# Substitutions in a minibinder against an anti-anti-sigma factor

The target is an anti-anti-sigma factor from Cellulomonadaceae, or possibly one domain of it. Its site combines a largely hydrophobic helical surface with loops carrying several acidic residues.

Target sequence: MTDARDPSVGGISVSESADRTTAHLWGEIDDSVRQQAGATLTRALERGLPVVLDASRVEFIDSAGVAFLIQLCTVAREEGVTVSLHEPPRVVSEVIDLLGLHDLFDDVPPDAPGARDAGPHDQADRSGA

Starting minibinder, 94 residues: SPGNFRVLMSKAPKKVIYIIKFPKRAEEEVLREIKRRFEERRDVVRLTGPLILDPGEWVVVFLDARIKVESPEEADRYKEELARIIREVLREVL

Here is the predicted structure of the unmutated complex.
């Protein structure tokens, strides 16, 4: 088959547990998942629990997909919700590495009380990154 | 020094992503020249983006090119030709 038409479809679905919201991403993450991405963010904020982005089945990500990840993490952080990235395949991890986006994601919900940084955390957490 | 970049290509329809890091002072000139040269090609159907990230003295650009291909060999050839164009622009502007 010469690839004249690609039936590949990406998607995002949400599973909910007692301690986290998991967003399962698969396929090609591009502008076609925009509505699912918005719904994912809304649901995650409603729950207020740590978000895990399961990227293990992602096959491709373009600039629209990356913009969604940046937006999700940025908005979630403003609302005090942590976001971690689970099992990104090479196609995603190479993008994260090249862009220096590791700070966009948390490994585990961060412990708020860094001893040296305990003072103005509420004020300092207005990170504009 | 020349920018660092990577090329990613989807299965189909062919989307090729160029991730380009170069000095911020050259942002407008580099992007204008790449767009102009890409749009001159018949194999480039559409350019989308760029997504621009601005870490200080550098800018990182995601540029998506949708290319028209009829075979895997064309896809690889066009991908490399477009990459060469980016390399030339970086060399000429920087």
């Amino acid at each position: 088959m010469t690839d004249a038409r690609d039936p590949s479809v990406g998607g995002i679905s949400v599973s909910e547990s007692a301690d986290r919201t998991t967003a399962h991403l698969w396929g090609e993450i591009d502008d076609s998942v925009r509505q699912q991405a918005g719904a994912t963010l809304t649901r995650a904020l409603e729950r207020g629990l740590p978000v895990v982005l399961d990227a293990s089945r992602v096959e491709f990500i373009d600039s629209a997909g990356v913009a969604f990840l940046i937006q999700l993490c940025t908005v979630a952080r403003e609302e005090g919700v942590t976001v971690s990235l689970h099992e990104p395949p090479r196609v995603v991890s190479e993008v994260i590495d090249l862009l220096g986006l590791h700070d966009l994601f948390d490994d585990v919900p961060p412990d708020a009380p860094g001893a040296r940084d305990a003072g103005p955390h509420d004020q300092a957490d207005r990170s504009g990154a | 020094s020349p920018g660092n970049f990577r090329v990613l290509m989807s299965k189909a329809p062919k989307k090729v992503i160029y991730i380009i890091k170069f000095p911020k002072r050259a942002e407008e000139e580099v992007l204008r020249e790449i767009k102009r040269r890409f749009e001159e090609r018949r194999d480039v159907v559409r350019l989308t983006g760029p997504l621009i990230l601005d870490p200080g003295e550098w800018v990182v650009v995601f540029l998506d090119a949708r290319i028209k291909v009829e075979s895997p060999e064309e896809a690889d050839r066009y991908k490399e030709e477009l990459a060469r164009i980016i390399r030339e622009v970086l060399r000429e502007v920087l």

All structures and outcomes here are computed, and none has been measured.

The binder meets the site with its strands. Binder K15, I17 and D64 lie toward the target's loops, around D30, F60 and D62, while binder R6, I19, L51, L53, V60 and F62 cover the helices, including target V66, I70, V95, L98 and L99. Each round compares one substitution with the parent sequence, the best design so far.

## Round 1: K79I

For the K79I variant, predicted affinity stays level, and the parent sequence stands. This position in the binder's second helix makes no steady target contact as either lysine or isoleucine.

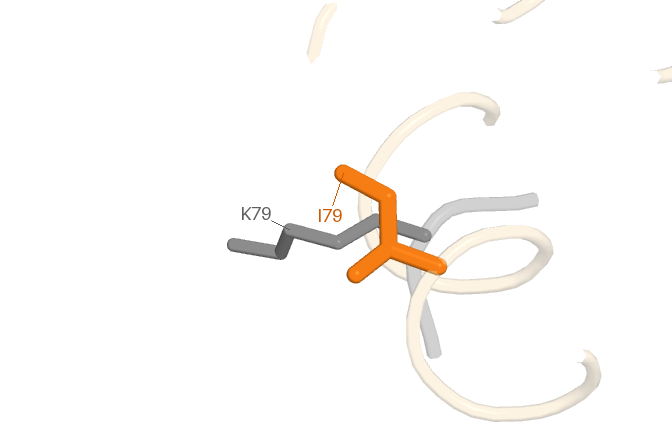
K79I, with the old side chain gray and the new one orange; target residues, blue in other close-ups, are too distant to appear. Throughout, dashed lines are the polar contacts of just the one model drawn; the text counts only contacts that most of the models share.

## Round 2: A12G

All told, A12G is predicted to bind about as well as the parent sequence, and is not kept. In strand 1, alanine only grazes target E28. With glycine, the backbones of binder G12 and K11 both hydrogen-bond to E28, to no apparent benefit.

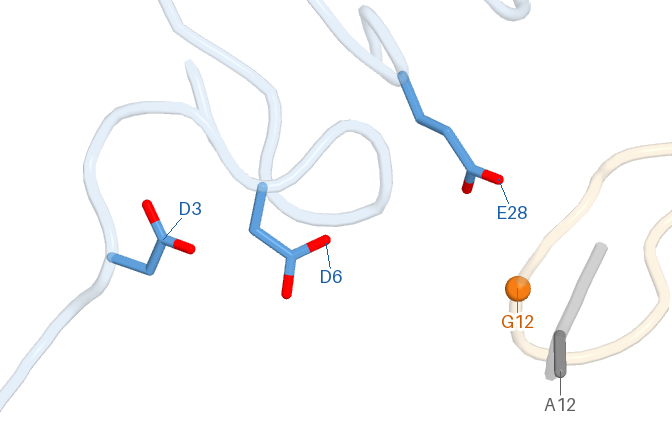
A12G with target D3, D6 and E28.

## Round 3: L53P

In the modelled complex, L53P is an affinity-reducing change. The strand 4 leucine rests against target I70 and L99, whereas the proline variant cannot be placed reliably. Proline lacks an amide hydrogen and may distort the strand.

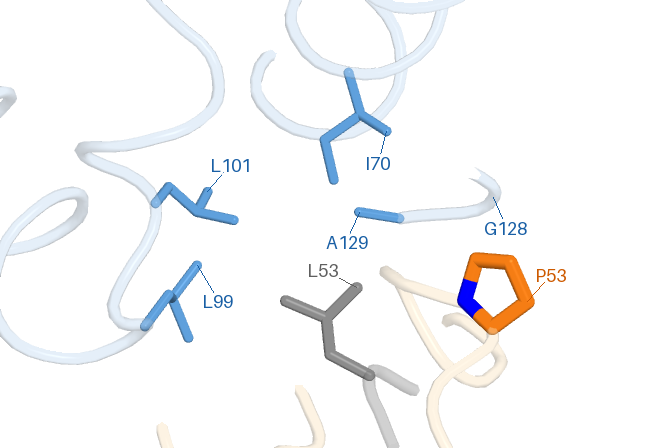
L53P laid onto the parent's pose, near target I70, L99 and L101.

## Round 4: L8A

Predicted affinity holds level with L8A, so leucine stays. In strand 1 it merely brushes target E94 and V95, and alanine makes no lasting contact, so there is probably little to lose.

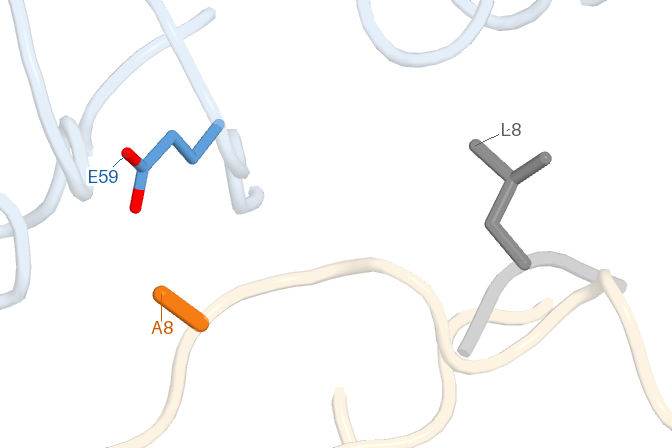
L8A near target E59, with the old binder laid onto the new pose.

## Round 5: D64Q

The D64Q variant is expected to bind more weakly. Binder D64, in strand 5, lies against target D62 and S63 and hydrogen-bonds to both the backbone and side chain of S63. Glutamine removes the like-charge pairing with target D62, yet yields no dependable pose, perhaps because it is too long for that arrangement.

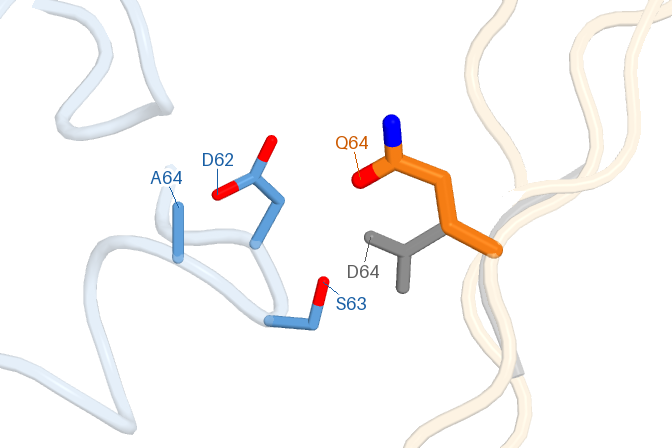
D64Q with target D62, S63 and A64.

## Round 6: V60I

V60I is computed to be affinity-neutral and is not carried forward. Either residue in strand 5 contacts target L99, and the extra carbon finds no new partner.

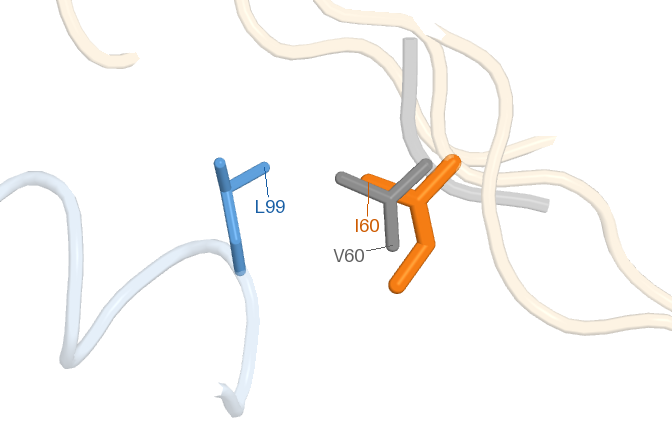
V60I beside target L99.

## Round 7: I17M

For the I17M variant, predicted affinity rises sharply, and it becomes the parent sequence. In strand 2, isoleucine touches target F60 and D62, whereas methionine reaches target I61, D62, S63 and V66. Its longer, unbranched chain probably fits better where loop meets helix, outweighing the lost contact between binder I19 and target V95.

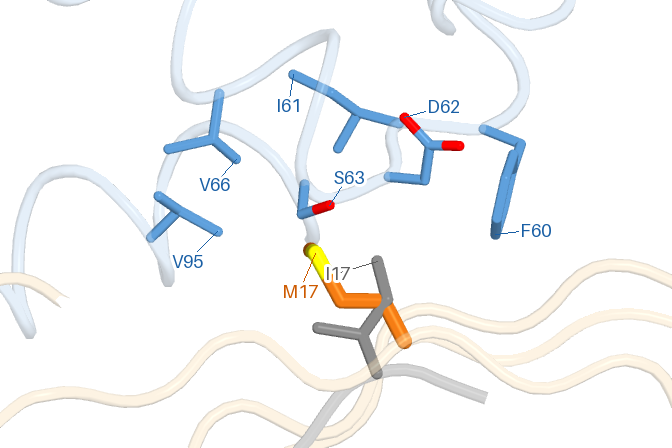
I17M among target F60, I61, D62, S63 and V66.

## Round 8: F62I

Overall, F62I is predicted to bind more weakly. The strand 5 phenylalanine spans target S63, V66, V95 and L99. Isoleucine no longer reaches V95, and binder M17 loses target V66, suggesting that the ring both fills this space and supports its neighbour.

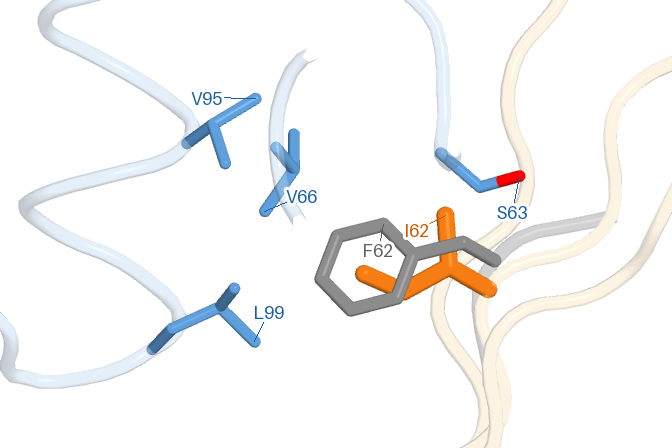
F62I with target S63, V66, V95 and L99.

## Round 9: K15M

K15M is a strongly affinity-reducing change in the prediction. Methionine preserves this strand 2 position's contact with target F60 but gives up lysine's salt bridges to target E28 and D30. The positive charge therefore seems to be what counts.

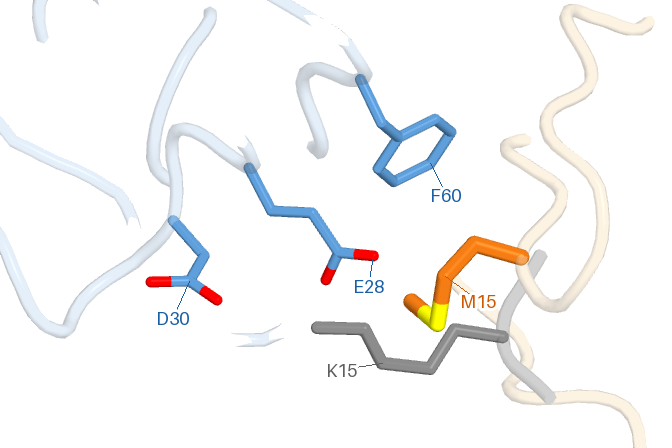
K15M with target E28, D30 and F60.

## Round 10: D64N

With D64N, computed affinity falls steeply. Asparagine keeps both hydrogen bonds to target S63 and the contact with target D62, but packing against S63 goes, as does that of binder A12 against target F60. These modest differences do not readily explain so large a drop.

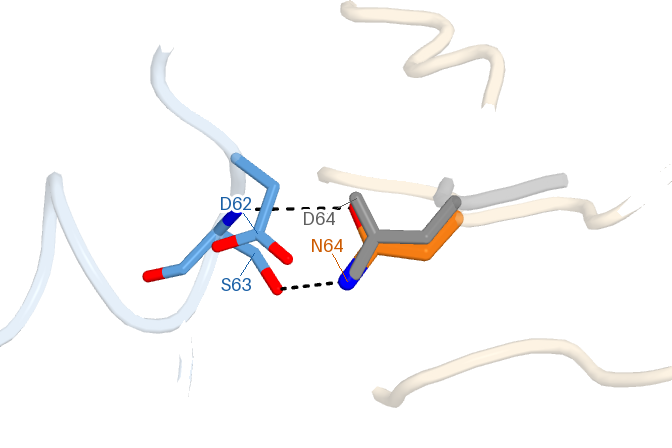
D64N with target D62 and S63.

## Round 11: M17K

The M17K variant is expected to bind far more weakly. Methionine nestles against target I61, D62, S63 and V66, while lysine leaves the binder's placement uncertain. The two are similar in length, so the likely cost is burying a charge in a partly hydrophobic spot.

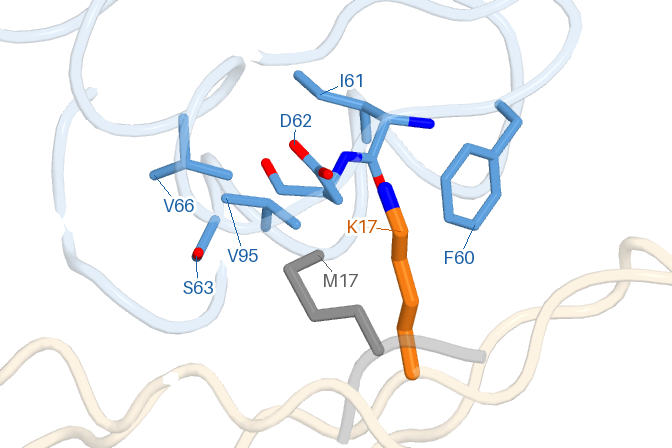
M17K laid onto the parent's pose, among target I61, D62, S63 and V66.

## Round 12: D64L

As modelled, D64L reduces affinity greatly. No reliable pose emerges, and leucine's side chain cannot supply the hydrogen bonds that aspartate makes to target S63, which may be part of the cost.

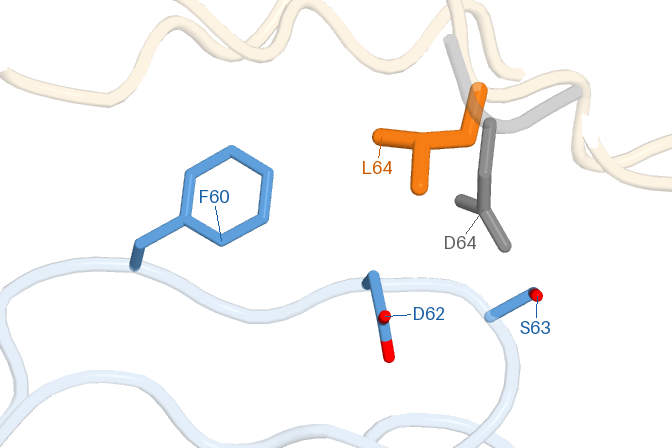
D64L with target F60, D62 and S63.

## Round 13: D64S

For D64S, predicted affinity falls relative to the parent sequence. Like asparagine, serine still touches target D62 and hydrogen-bonds twice to target S63, but no longer packs against it. Hydrogen bonding alone apparently cannot replace aspartate.

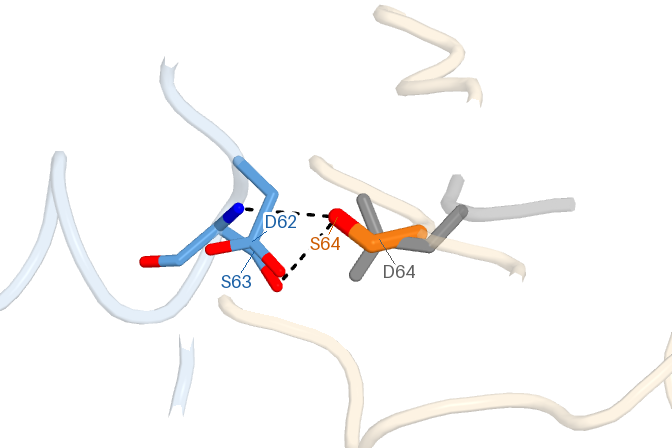
D64S with target D62 and S63.

## Round 14: D64Y

All told, D64Y is predicted to bind much more weakly. Aspartate's close fit against target D62 and S63 gives way to an uncertain pose, plausibly because the aromatic ring is too bulky here.

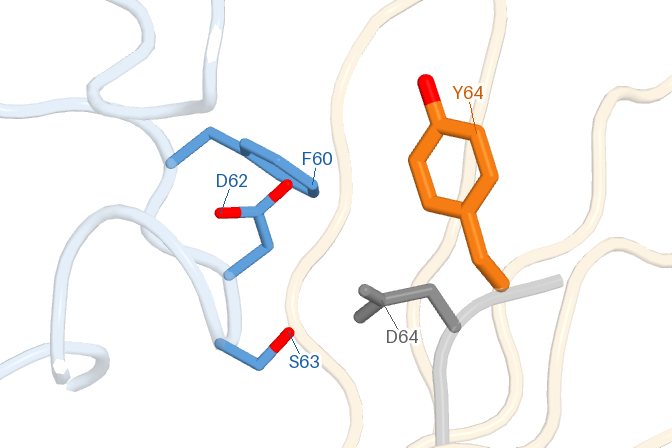
D64Y with target F60, D62 and S63.

## Round 15: F62R

F62R is computed to be a severely affinity-reducing change, with no trustworthy placement of the binder. A charged arginine is presumably a poor partner for target V66, V95 and L99, which phenylalanine covers.

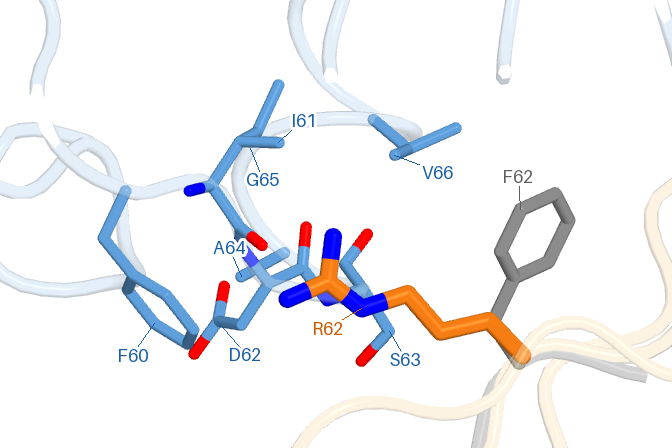
F62R laid onto the parent's pose, beside target F60 through V66.

## Round 16: L53V

Predicted affinity rises with L53V, which joins I17M in the parent sequence. By now leucine contacts only target L99, and valine does the same, so the contacts do not explain the gain. Valine's preference for strands may contribute, consistent with proline's poor showing.

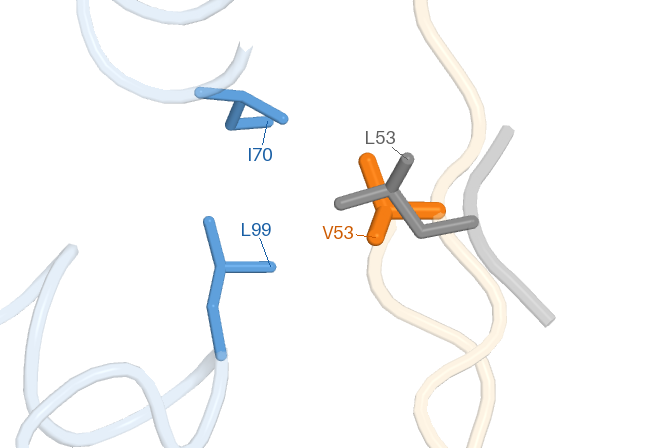
L53V with target I70 and L99.

## Round 17: P55L

The P55L variant is expected to bind more strongly and is carried forward. In this binder loop, proline grazes target L99, and leucine lightly touches both L98 and L99. A little more hydrophobic cover or a freer backbone could help, though the contacts are thin evidence.

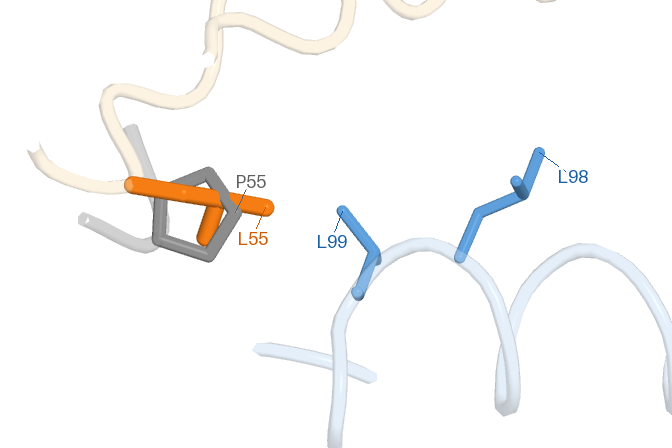
P55L with target L98 and L99.

## Round 18: V60W

In the modelled complex, V60W cuts affinity sharply, so valine stays. Tryptophan adds target L98 to the existing L99 contact, and binder K15 gains packing against target E28. However, binder K21 loses its packing and backbone hydrogen bond to target L98, and binder L8 loses target E94. The large ring probably crowds its neighbours away.

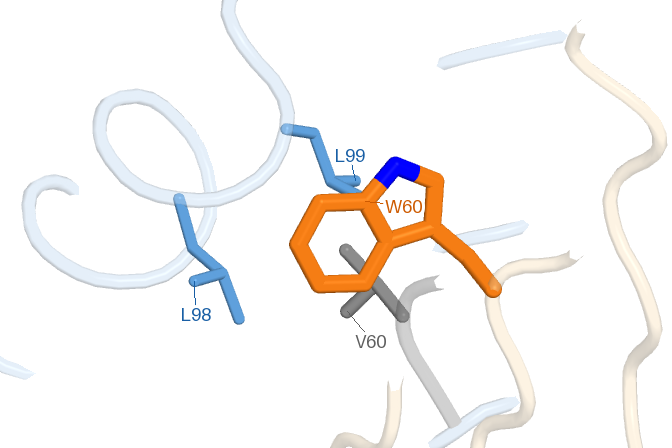
V60W with target L98 and L99.

## The best design and what the target wants

The top-ranked variant carries I17M, L53V and P55L. It is predicted to bind far better than the start, with a confidently modelled interface.

Final sequence: SPGNFRVLMSKAPKKVMYIIKFPKRAEEEVLREIKRRFEERRDVVRLTGPLIVDLGEWVVVFLDARIKVESPEEADRYKEELARIIREVLREVL

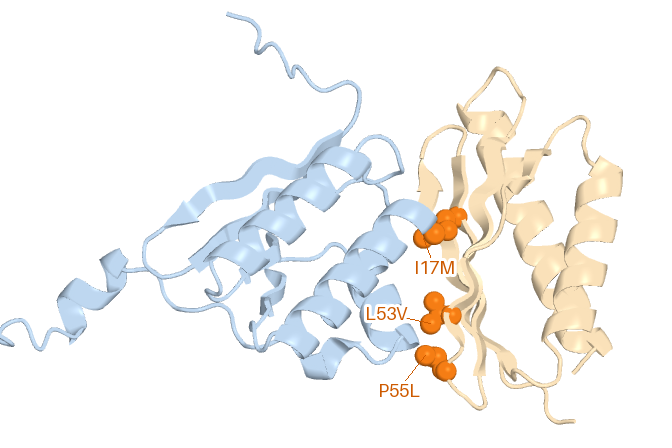
The final complex, with the target pale blue, the binder pale orange and side chains that differ from the start as orange spheres.

The predictions favor a hydrophobic centre on the binder: a flexible methionine at 17 against target I61, D62, S63 and V66, and phenylalanine at 62 bridging target V66, V95 and L99. Around target L99, they favor valine at binder position 53, leucine at 55, and valine or isoleucine at 60. Binder R6, S10, K21 and L51 also contact the target in the final model, but their preferences are untested.

Among the binder's polar contacts, the predictions favor lysine at 15, paired with target E28 and D30, and aspartate at 64, hydrogen-bonded to target S63. That aspartate outranks all five replacements despite the nearby negative charge of target D62. The changes they disfavor are replacing it, neutralizing 15, putting a positive charge at 17 or 62, shrinking 62, and introducing proline at 53 or a bulky ring at 60.